Target, a TenA family protein from Fusobacterium sp.: MENSKKLSERLIENSKVFYDGARDHIFVEEMVNGTLDREKFKKYLIQDYVFIKSFVHLVSYILAYSETMYQKYRFSKFLSMITSDENGYFIRSFEELNIPFEVYNNTELSPVMEKFLKVINKGIELGKENPSRGYRNCLAILMCAESVYCDWGVKNKDKAPKEYYFNEWINLHNNDDFIALVKWLKEEVDNIEFSNIEEEKEMEEFFEETCKLEIAFFDESYQNI

Starting design, a 63-residue minibinder: MDFDFGDSEEDKVALKLAEIIDAMVYGEDDFDLSDVDLSDFSEEGQRKIEAAYNKLKEYLEEQ

Backbone model:
Amino acid sequence: MENSKKLSERLIENSKVFYDGARDHIFVEEMVNGTLDREKFKKYLIQDYVFIKSFVHLVSYILAYSETMYQKYRFSKFLSMITSDENGYFIRSFEELNIPFEVYNNTELSPVMEKFLKVINKGIELGKENPSRGYRNCLAILMCAESVYCDWGVKNKDKAPKEYYFNEWINLHNNDDFIALVKWLKEEVDNIEFSNIEEEKEMEEFFEETCKLEIAFFDESYQNI
Amino acid sequence: MDFDFGDSEEDKVALKLAEIIDAMVYGEDDFDLSDVDLSDFSEEGQRKIEAAYNKLKEYLEEQ
């Protein structure tokens, strides 16, 4: 009998409405069934591409704030995965969606994605005076984002829409390497120790705000605003 | 000699990149990849490290 839940599970449970809202978003449902309006996916994908710089910032600072060489090594492998995926999937998807270089190279972050970057920067700033505080709160952002994507990727592993840009997006979020990485991120979260309840509440707030931002990102793309 | 992390060249590349990223974040203003000894890596390993470094430098650059 399990008498207590691990921290990663409690973070998800405490934000369940928002976590499930992101994982089960109508954008994702239509994407995996191949019925999503192409213009909505184009808007989403351009923003996701532009946001890679912000995501690399996040993971690089998590690496820097980590305590052990093994942690730094694992985050380095993740950074390598992030940077290599952008060349293959994004470029081919942009070609198939007829999005020219001057568009995706010159698009600025949307207001929602600027807010996402501000949350990332808040987590990074906490680590400049207290690396362990930066580590746990930035890790909450990362684990939320990747766990949501892994969950809808795995949930839909039997879906194979015709379009490369839908199908490959699913496959990038349910392959064995990605699943293993997300499992490891959850184990890292589970190993966080708190000095007081306020530290745990702070981490919960970063996690929940990230869930809300994932929903907002899907909403802005789905509403084609 | 094997490490706890594995002993493939891919694992050694990841360890080297972790050291490089840590150095980039903690602020050696004139850090450059040419200051890093890569002679223990194959030509392919060196290319992977250089490509990753250049991309990470681009993304970590601030205004």
């Amino acid at each position: 009998m399990e008498n207590s839940k691990k921290l990663s599970e409690r973070l998800i449970e405490n934000s369940k409405v928002f976590y499930d809202g992101a994982r089960d978003h109508i954008f994702v449902e239509e994407m995996v069934n191949g019925t999503l309006d192409r213009e909505k996916f184009k808007k989403y994908l351009i923003q996701d591409y532009v946001f890679i710089k912000s995501f690399v910032h996040l993971v690089s600072y998590i690496l820097a704030y980590s305590e052990t060489m093994y942690q730094k090594y694992r985050f380095s492998k993740f950074l390598s995965m992030i940077t290599s995926d952008e060349n293959g999937y994004f470029i081919r998807s942009f070609e198939e969606l007829n999005i020219p270089f001057e568009v995706y190279n010159n698009t600025e972050l949307s207001p929602v994605m600027e807010k996402f970057l501000k949350v990332i920067n808040k987590g990074i700033e906490l680590g400049k005076e207290n690396p362990s505080r930066g580590y746990r709160n930035c890790l909450a952002i990362l684990m939320c984002a990747e766990s949501v994507y892994c969950d809808w990727g795995v949930k839909n592993k039997d879906k194979a829409p015709k379009e490369y840009y839908f199908n490959e997006w699913i496959n990038l979020h349910n392959n064995d390497d990605f699943i293993a990485l997300v499992k490891w991120l959850k184990e890292e979260v589970d190993n966080i120790e708190f000095s007081n309840i306020e530290e745990e509440k702070e981490m919960e707030e970063f996690f929940e705000e990230t869930c809300k931002l994932e929903i907002a990102f899907f909403d802005e793309s789905y509403q084609n605003i | 000699m094997d490490f706890d992390f594995g002993d493939s060249e891919e694992d050694k590349v990841a360890l080297k990149l972790a050291e490089i990223i840590d150095a980039m974040v903690y602020g050696e203003d004139d850090f450059d990849l040419s200051d890093v000894d890569l002679s223990d890596f194959s030509e392919e390993g060196q290319r992977k490290i250089e490509a990753a470094y250049n991309k990470l430098k681009e993304y970590l650059e601030e205004q």

The site lies on target helices, mainly between Ile52 and Ser84. The binder's opening loop and first helix meet the target's Met69, Tyr70, Tyr73, Lys72 and Lys77, then extend toward Ser60, Leu63 and Ala64. Its second helix lies against the target's Lys53, His57, Leu79 and Thr83. All structures and changes in binding described here are computed, and none has been checked by experiment.

Tyrosine in place of Phe5, in the binder's opening loop, leaves predicted affinity about the same. Either ring rests against the target's Met69, Tyr70 and Tyr73, and the backbone hydrogen bond to Tyr73 persists. The added hydroxyl finds no partner, and the starting design stays.

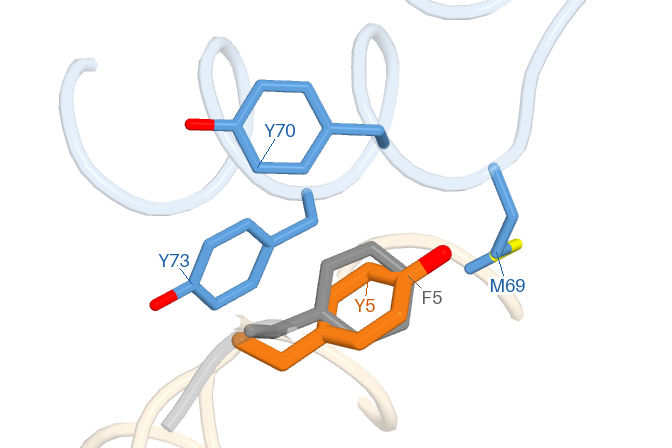
Tyrosine in place of Phe5 beside Met69, Tyr70 and Tyr73, with the old side chain gray, the new one orange and target residues blue. Here and below, any dashes link polar atoms that lie close in one sampled model; a bond that most other predictions lack is treated as absent in the text.

Histidine in place of Leu56, in the second helix, is predicted to strengthen binding. Leucine touched the target's Leu79, whereas histidine lies against Ser60 and Tyr61, where a flat, polar ring may suit the hydroxyl and aromatic groups. The whole binder shifts, with its Lys55 reaching the target's Ile52 and Lys53 and its Tyr59 leaving Ile52 and Val56. This becomes the best design so far.

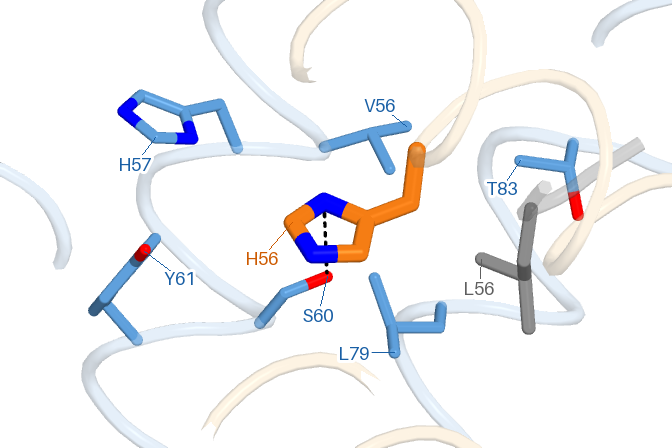
Histidine in place of Leu56, with the target's Ser60, Tyr61 and Leu79.

With tryptophan in place of both Asp11 and Ala14, threonine in place of Lys48 and leucine in place of His56, predicted affinity is much lower. The binder no longer has a reliable placement. Asp11 had formed a hydrogen bond to the target's Tyr73 and a salt bridge to Lys77, and Ala14 sat close against both. Two large rings could crowd this spot, but the His56 contacts are also given up, so no single swap can be blamed.

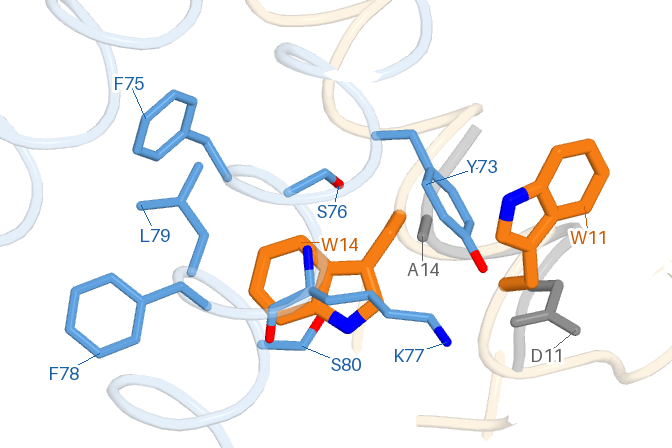
Tryptophans in place of Asp11 and Ala14, overlaid on the earlier pose near the target's Tyr73, Ser76 and Lys77.

Tyrosine in place of Leu17, in the first helix, is computed to be strongly unfavorable. Leucine only grazed the target's Ser76, Leu79 and Ser80. Tyrosine makes fuller contact with the first two, but the binder loses contacts with Met69 and Lys53 and a hydrogen bond to Asn121. The larger ring may push the binder out of position.

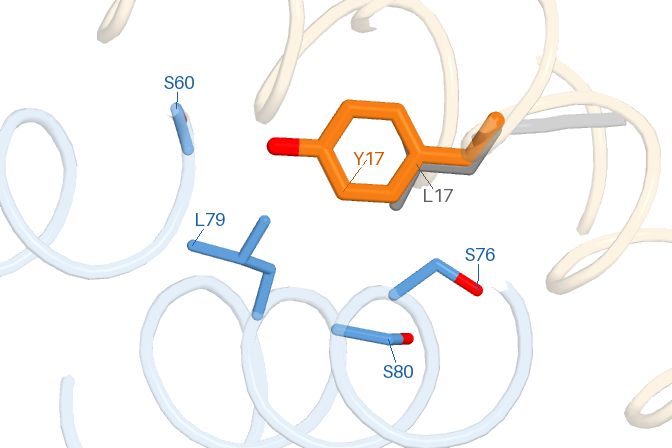
Tyrosine in place of Leu17, with the target's Ser76, Leu79 and Ser80.

With methionine in place of Tyr59, in the second helix, the modelled interface improves. In the shifted pose, tyrosine touched the target's Ser54, His57 and Leu117 and hydrogen-bonded to Asn121. Methionine keeps His57 and Leu117 and reaches Lys53, while the binder's Gln63 takes over the bond to Asn121. A flexible, nonpolar chain may fit here more easily than a rigid ring. Met59 joins His56 in the best design so far.

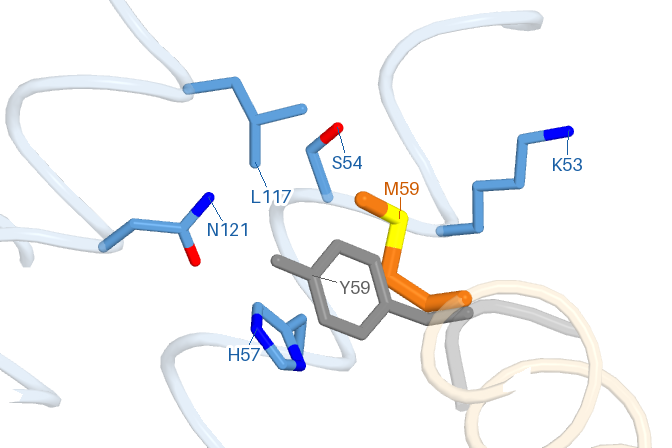
Methionine in place of Tyr59, with the target's Lys53, His57, Leu117 and Asn121.

Tryptophan in place of Ile21, in the first helix, is predicted to weaken binding greatly. Isoleucine spanned the target's Ser60, Leu63 and Leu79, but tryptophan retains only Leu63. The binder's Ala18, Ala51 and Lys55 each lose a contact too, though Met59 gains one. The space seems too small for the double ring.

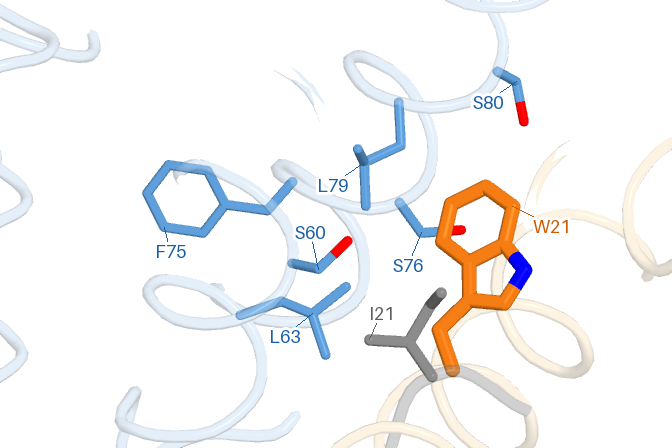
Tryptophan in place of Ile21, with the target's Ser60, Leu63 and Leu79.

When valine goes in place of Met1, tryptophan in place of Asp11, glutamate in place of Asp22 and aspartate in place of Glu58, the modelled interface deteriorates sharply. The binder's position becomes uncertain. Met1 and Glu58 had little or no contact, and glutamate keeps the charge that paired Asp22 with the target's Lys72. Trp11 is a likely suspect because it again removes the salt bridge to Lys77, although this variant does not isolate it.

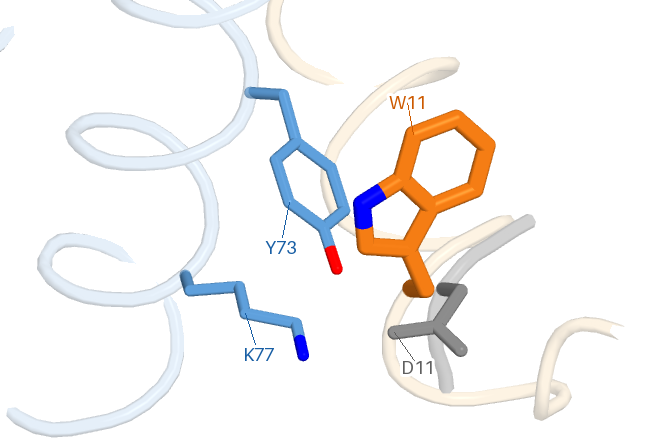
Tryptophan in place of Asp11, overlaid on the earlier pose beside the target's Tyr73 and Lys77.

A variant with tyrosine in place of Phe5, methionine in place of Leu15, valine in place of Ile21 and lysine in place of Asp22 has far lower predicted affinity. No dependable complex emerges. Tyr5 was neutral alone, which points toward the other swaps. Valine shortens the side chain facing the target's Leu63 and Leu79, lysine puts a positive charge beside Lys72, and methionine alters a contact with Met69 and Tyr73. Their effects cannot be separated.

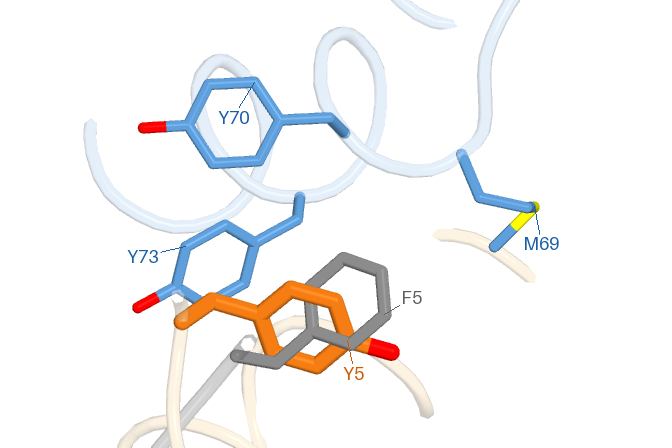
Tyrosine in place of Phe5, with the target's Met69, Tyr70 and Tyr73.

Glutamate in place of Asp2 is computed to be neutral. Neither acid makes a lasting contact with the target from this end of the loop, and Asp2 stays.

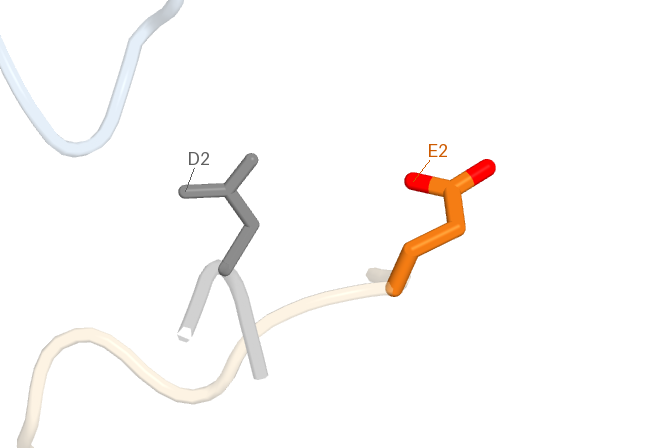
Glutamate in place of Asp2, with the old binder overlaid on the new pose and no target residue near enough to draw.

Glutamine in place of Ile21 is computed to be highly unfavorable. The binder finds no well-defined pose. A polar amide is probably a poor partner for the target's Leu63 and Leu79. Together with the tryptophan result, this suggests that both size and nonpolar character matter here.

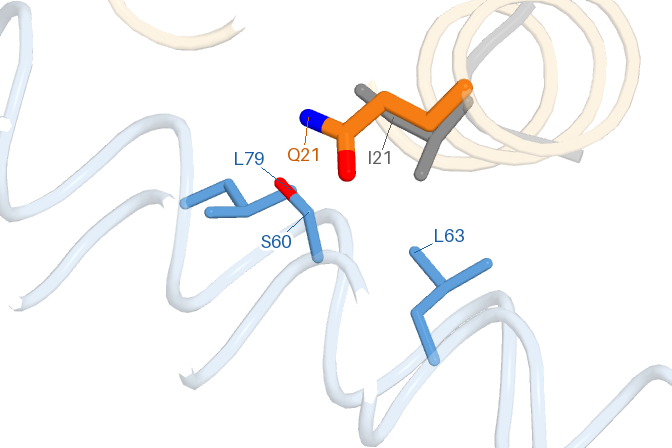
Glutamine in place of Ile21, overlaid on the earlier pose near the target's Ser60, Leu63 and Leu79.

With tyrosine in place of Met1, predicted affinity is essentially unchanged. Neither side chain settles against the target, and Met1 is retained.

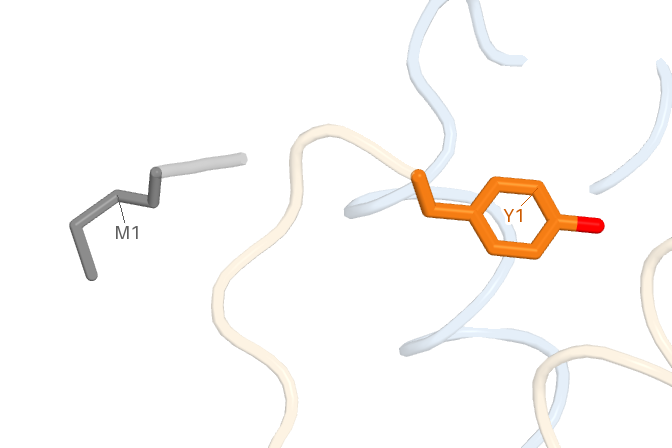
Tyrosine in place of Met1, with the old binder overlaid on the new pose and no target residue within drawing range.

Lysine in place of Ala18, in the first helix, is predicted to weaken binding severely. The model cannot place the binder with certainty. Alanine nestled against the target's Leu63 and Lys72, close enough for a backbone hydrogen bond to Ser76. Lysine probably lacks room there and may also be repelled by Lys72.

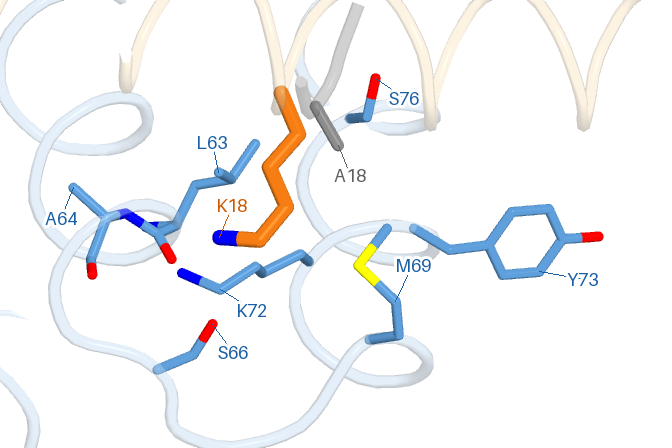
Lysine in place of Ala18, overlaid on the earlier pose near the target's Leu63, Lys72 and Ser76.

With phenylalanine in place of Asp2, valine in place of Leu17, leucine in place of Tyr26 and alanine in place of His56, the modelled interface deteriorates greatly. The binding arrangement is left unresolved. Tyr26 had touched the target's Ala64 and hydrogen-bonded to its backbone, while His56 lay against Ser60 and Tyr61 and hydrogen-bonded to Ser60. Neither replacement side chain can make such a bond, but the four swaps cannot be judged individually.

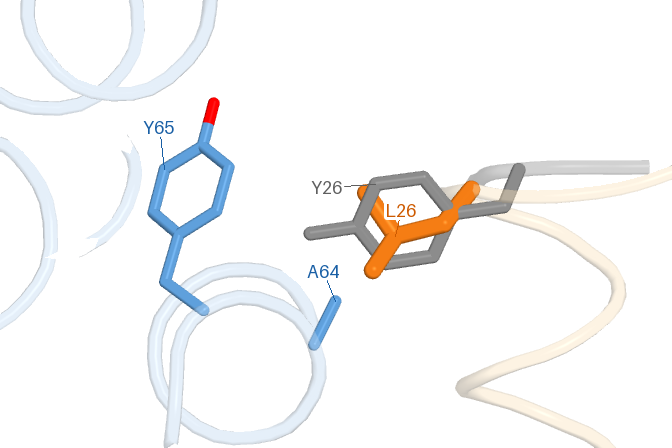
Leucine in place of Tyr26, with the target's Ala64 and Tyr65.

Aspartate in place of Glu10, methionine in place of Asp22, proline in place of Ala52 and leucine in place of Lys55 are together computed to be favorable. Met22 gives up the salt bridge to the target's Lys72 but still touches that residue and adds Leu63 and Ala64. Pro52 adds Leu79 to the existing Thr83 contact. Leu55 keeps Lys53 and Val56, leaves Ile52 and Thr83, and removes a positive charge beside Lys53. Asp10 merely brushes Lys77.

Elsewhere, the binder's Leu17 settles against Ser76 and Leu79, and its Lys48 gains a backbone hydrogen bond to Ser80, while the hydrogen bonds from Tyr26 and His56 disappear. Added nonpolar contact may outweigh the lost polar bonds, though no one swap can take the credit. All four enter the best design so far.

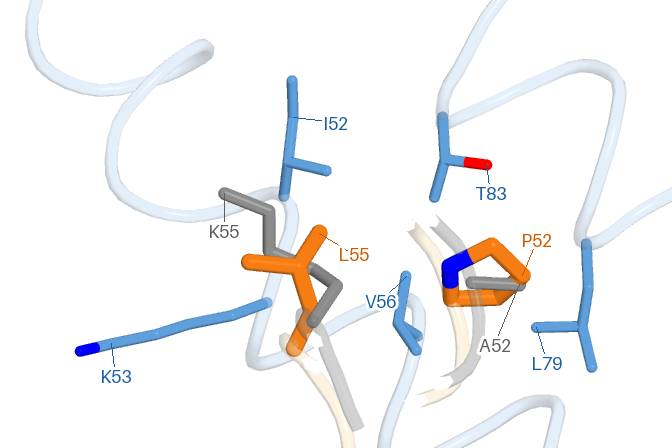
Leucine in place of Lys55 and proline in place of Ala52, with the target's Lys53, Val56, Leu79 and Thr83.

Valine in place of Phe5 makes little difference to predicted binding. It keeps contact with the target's Tyr73 but loses Met69, Tyr70 and the backbone hydrogen bond. The contacts do not explain why this costs so little. Phe5 stays.

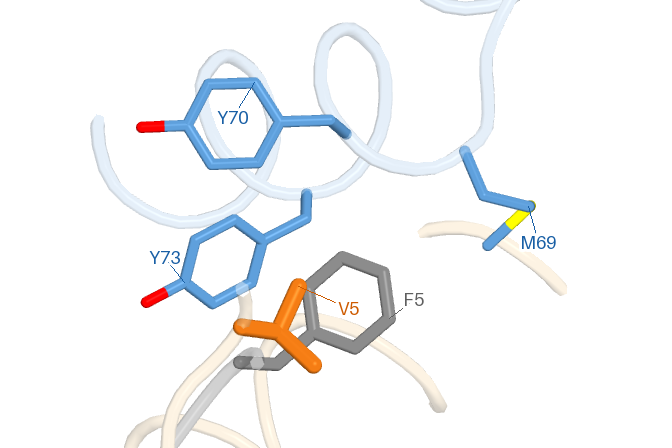
Valine in place of Phe5, with the target's Met69, Tyr70 and Tyr73.

With alanine in place of His56, predicted affinity is much lower. The binder no longer docks in a clear position. A methyl group probably cannot reach the target's Ser60 and Tyr61 as the ring did. His56 had already lost its hydrogen bond, so its shape and bulk appear to matter. This swap might also account for the loss in the earlier variant containing Ala56.

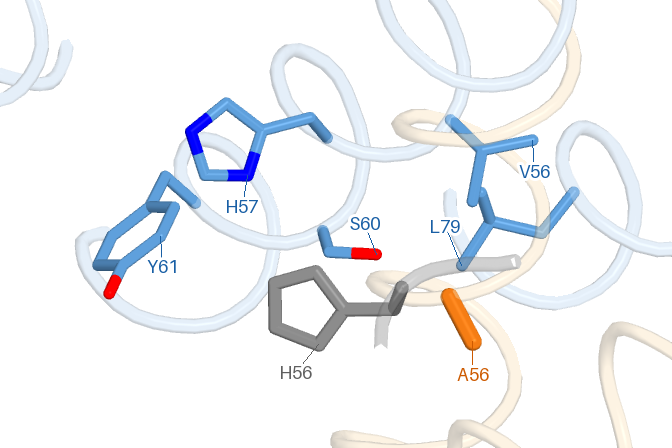
Alanine in place of His56, overlaid on the earlier pose near the target's Ser60 and Tyr61.

The best design overall carries Asp10, Met22, Pro52, Leu55, His56 and Met59. Its predicted affinity is far higher than that of the starting design, and its interface is modelled with confidence.

Final design: MDFDFGDSEDDKVALKLAEIIMAMVYGEDDFDLSDVDLSDFSEEGQRKIEAPYNLHKEMLEEQ

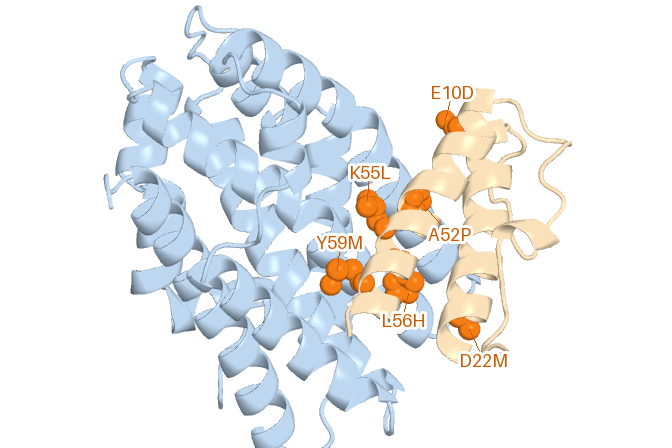
The whole final complex, with the target pale blue, the binder pale orange and side chains that differ from the start as orange spheres.

Against this target, the predictions favor a close, largely nonpolar fit along the binder's first helix. They prefer a medium-sized hydrophobic residue at position 21 against the target's Leu63 and Leu79, a small one at 18 beside Lys72, and leucine over tyrosine at 17. On the second helix, they favor histidine at 56 against the target's Ser60 and Tyr61, and methionine at 59 against His57 and Leu117.

Met22, Pro52 and Leu55 are supported only as a group, together with Asp10. Keeping Asp11 paired with the target's Lys77 and Ala14 small looks prudent, although neither was changed alone. Binder positions 1, 2 and 5 tolerate the single swaps tried. The predictions argue against large rings at 17 or 21, a polar amide at 21, a long positive side chain at 18, and trimming position 56 to alanine.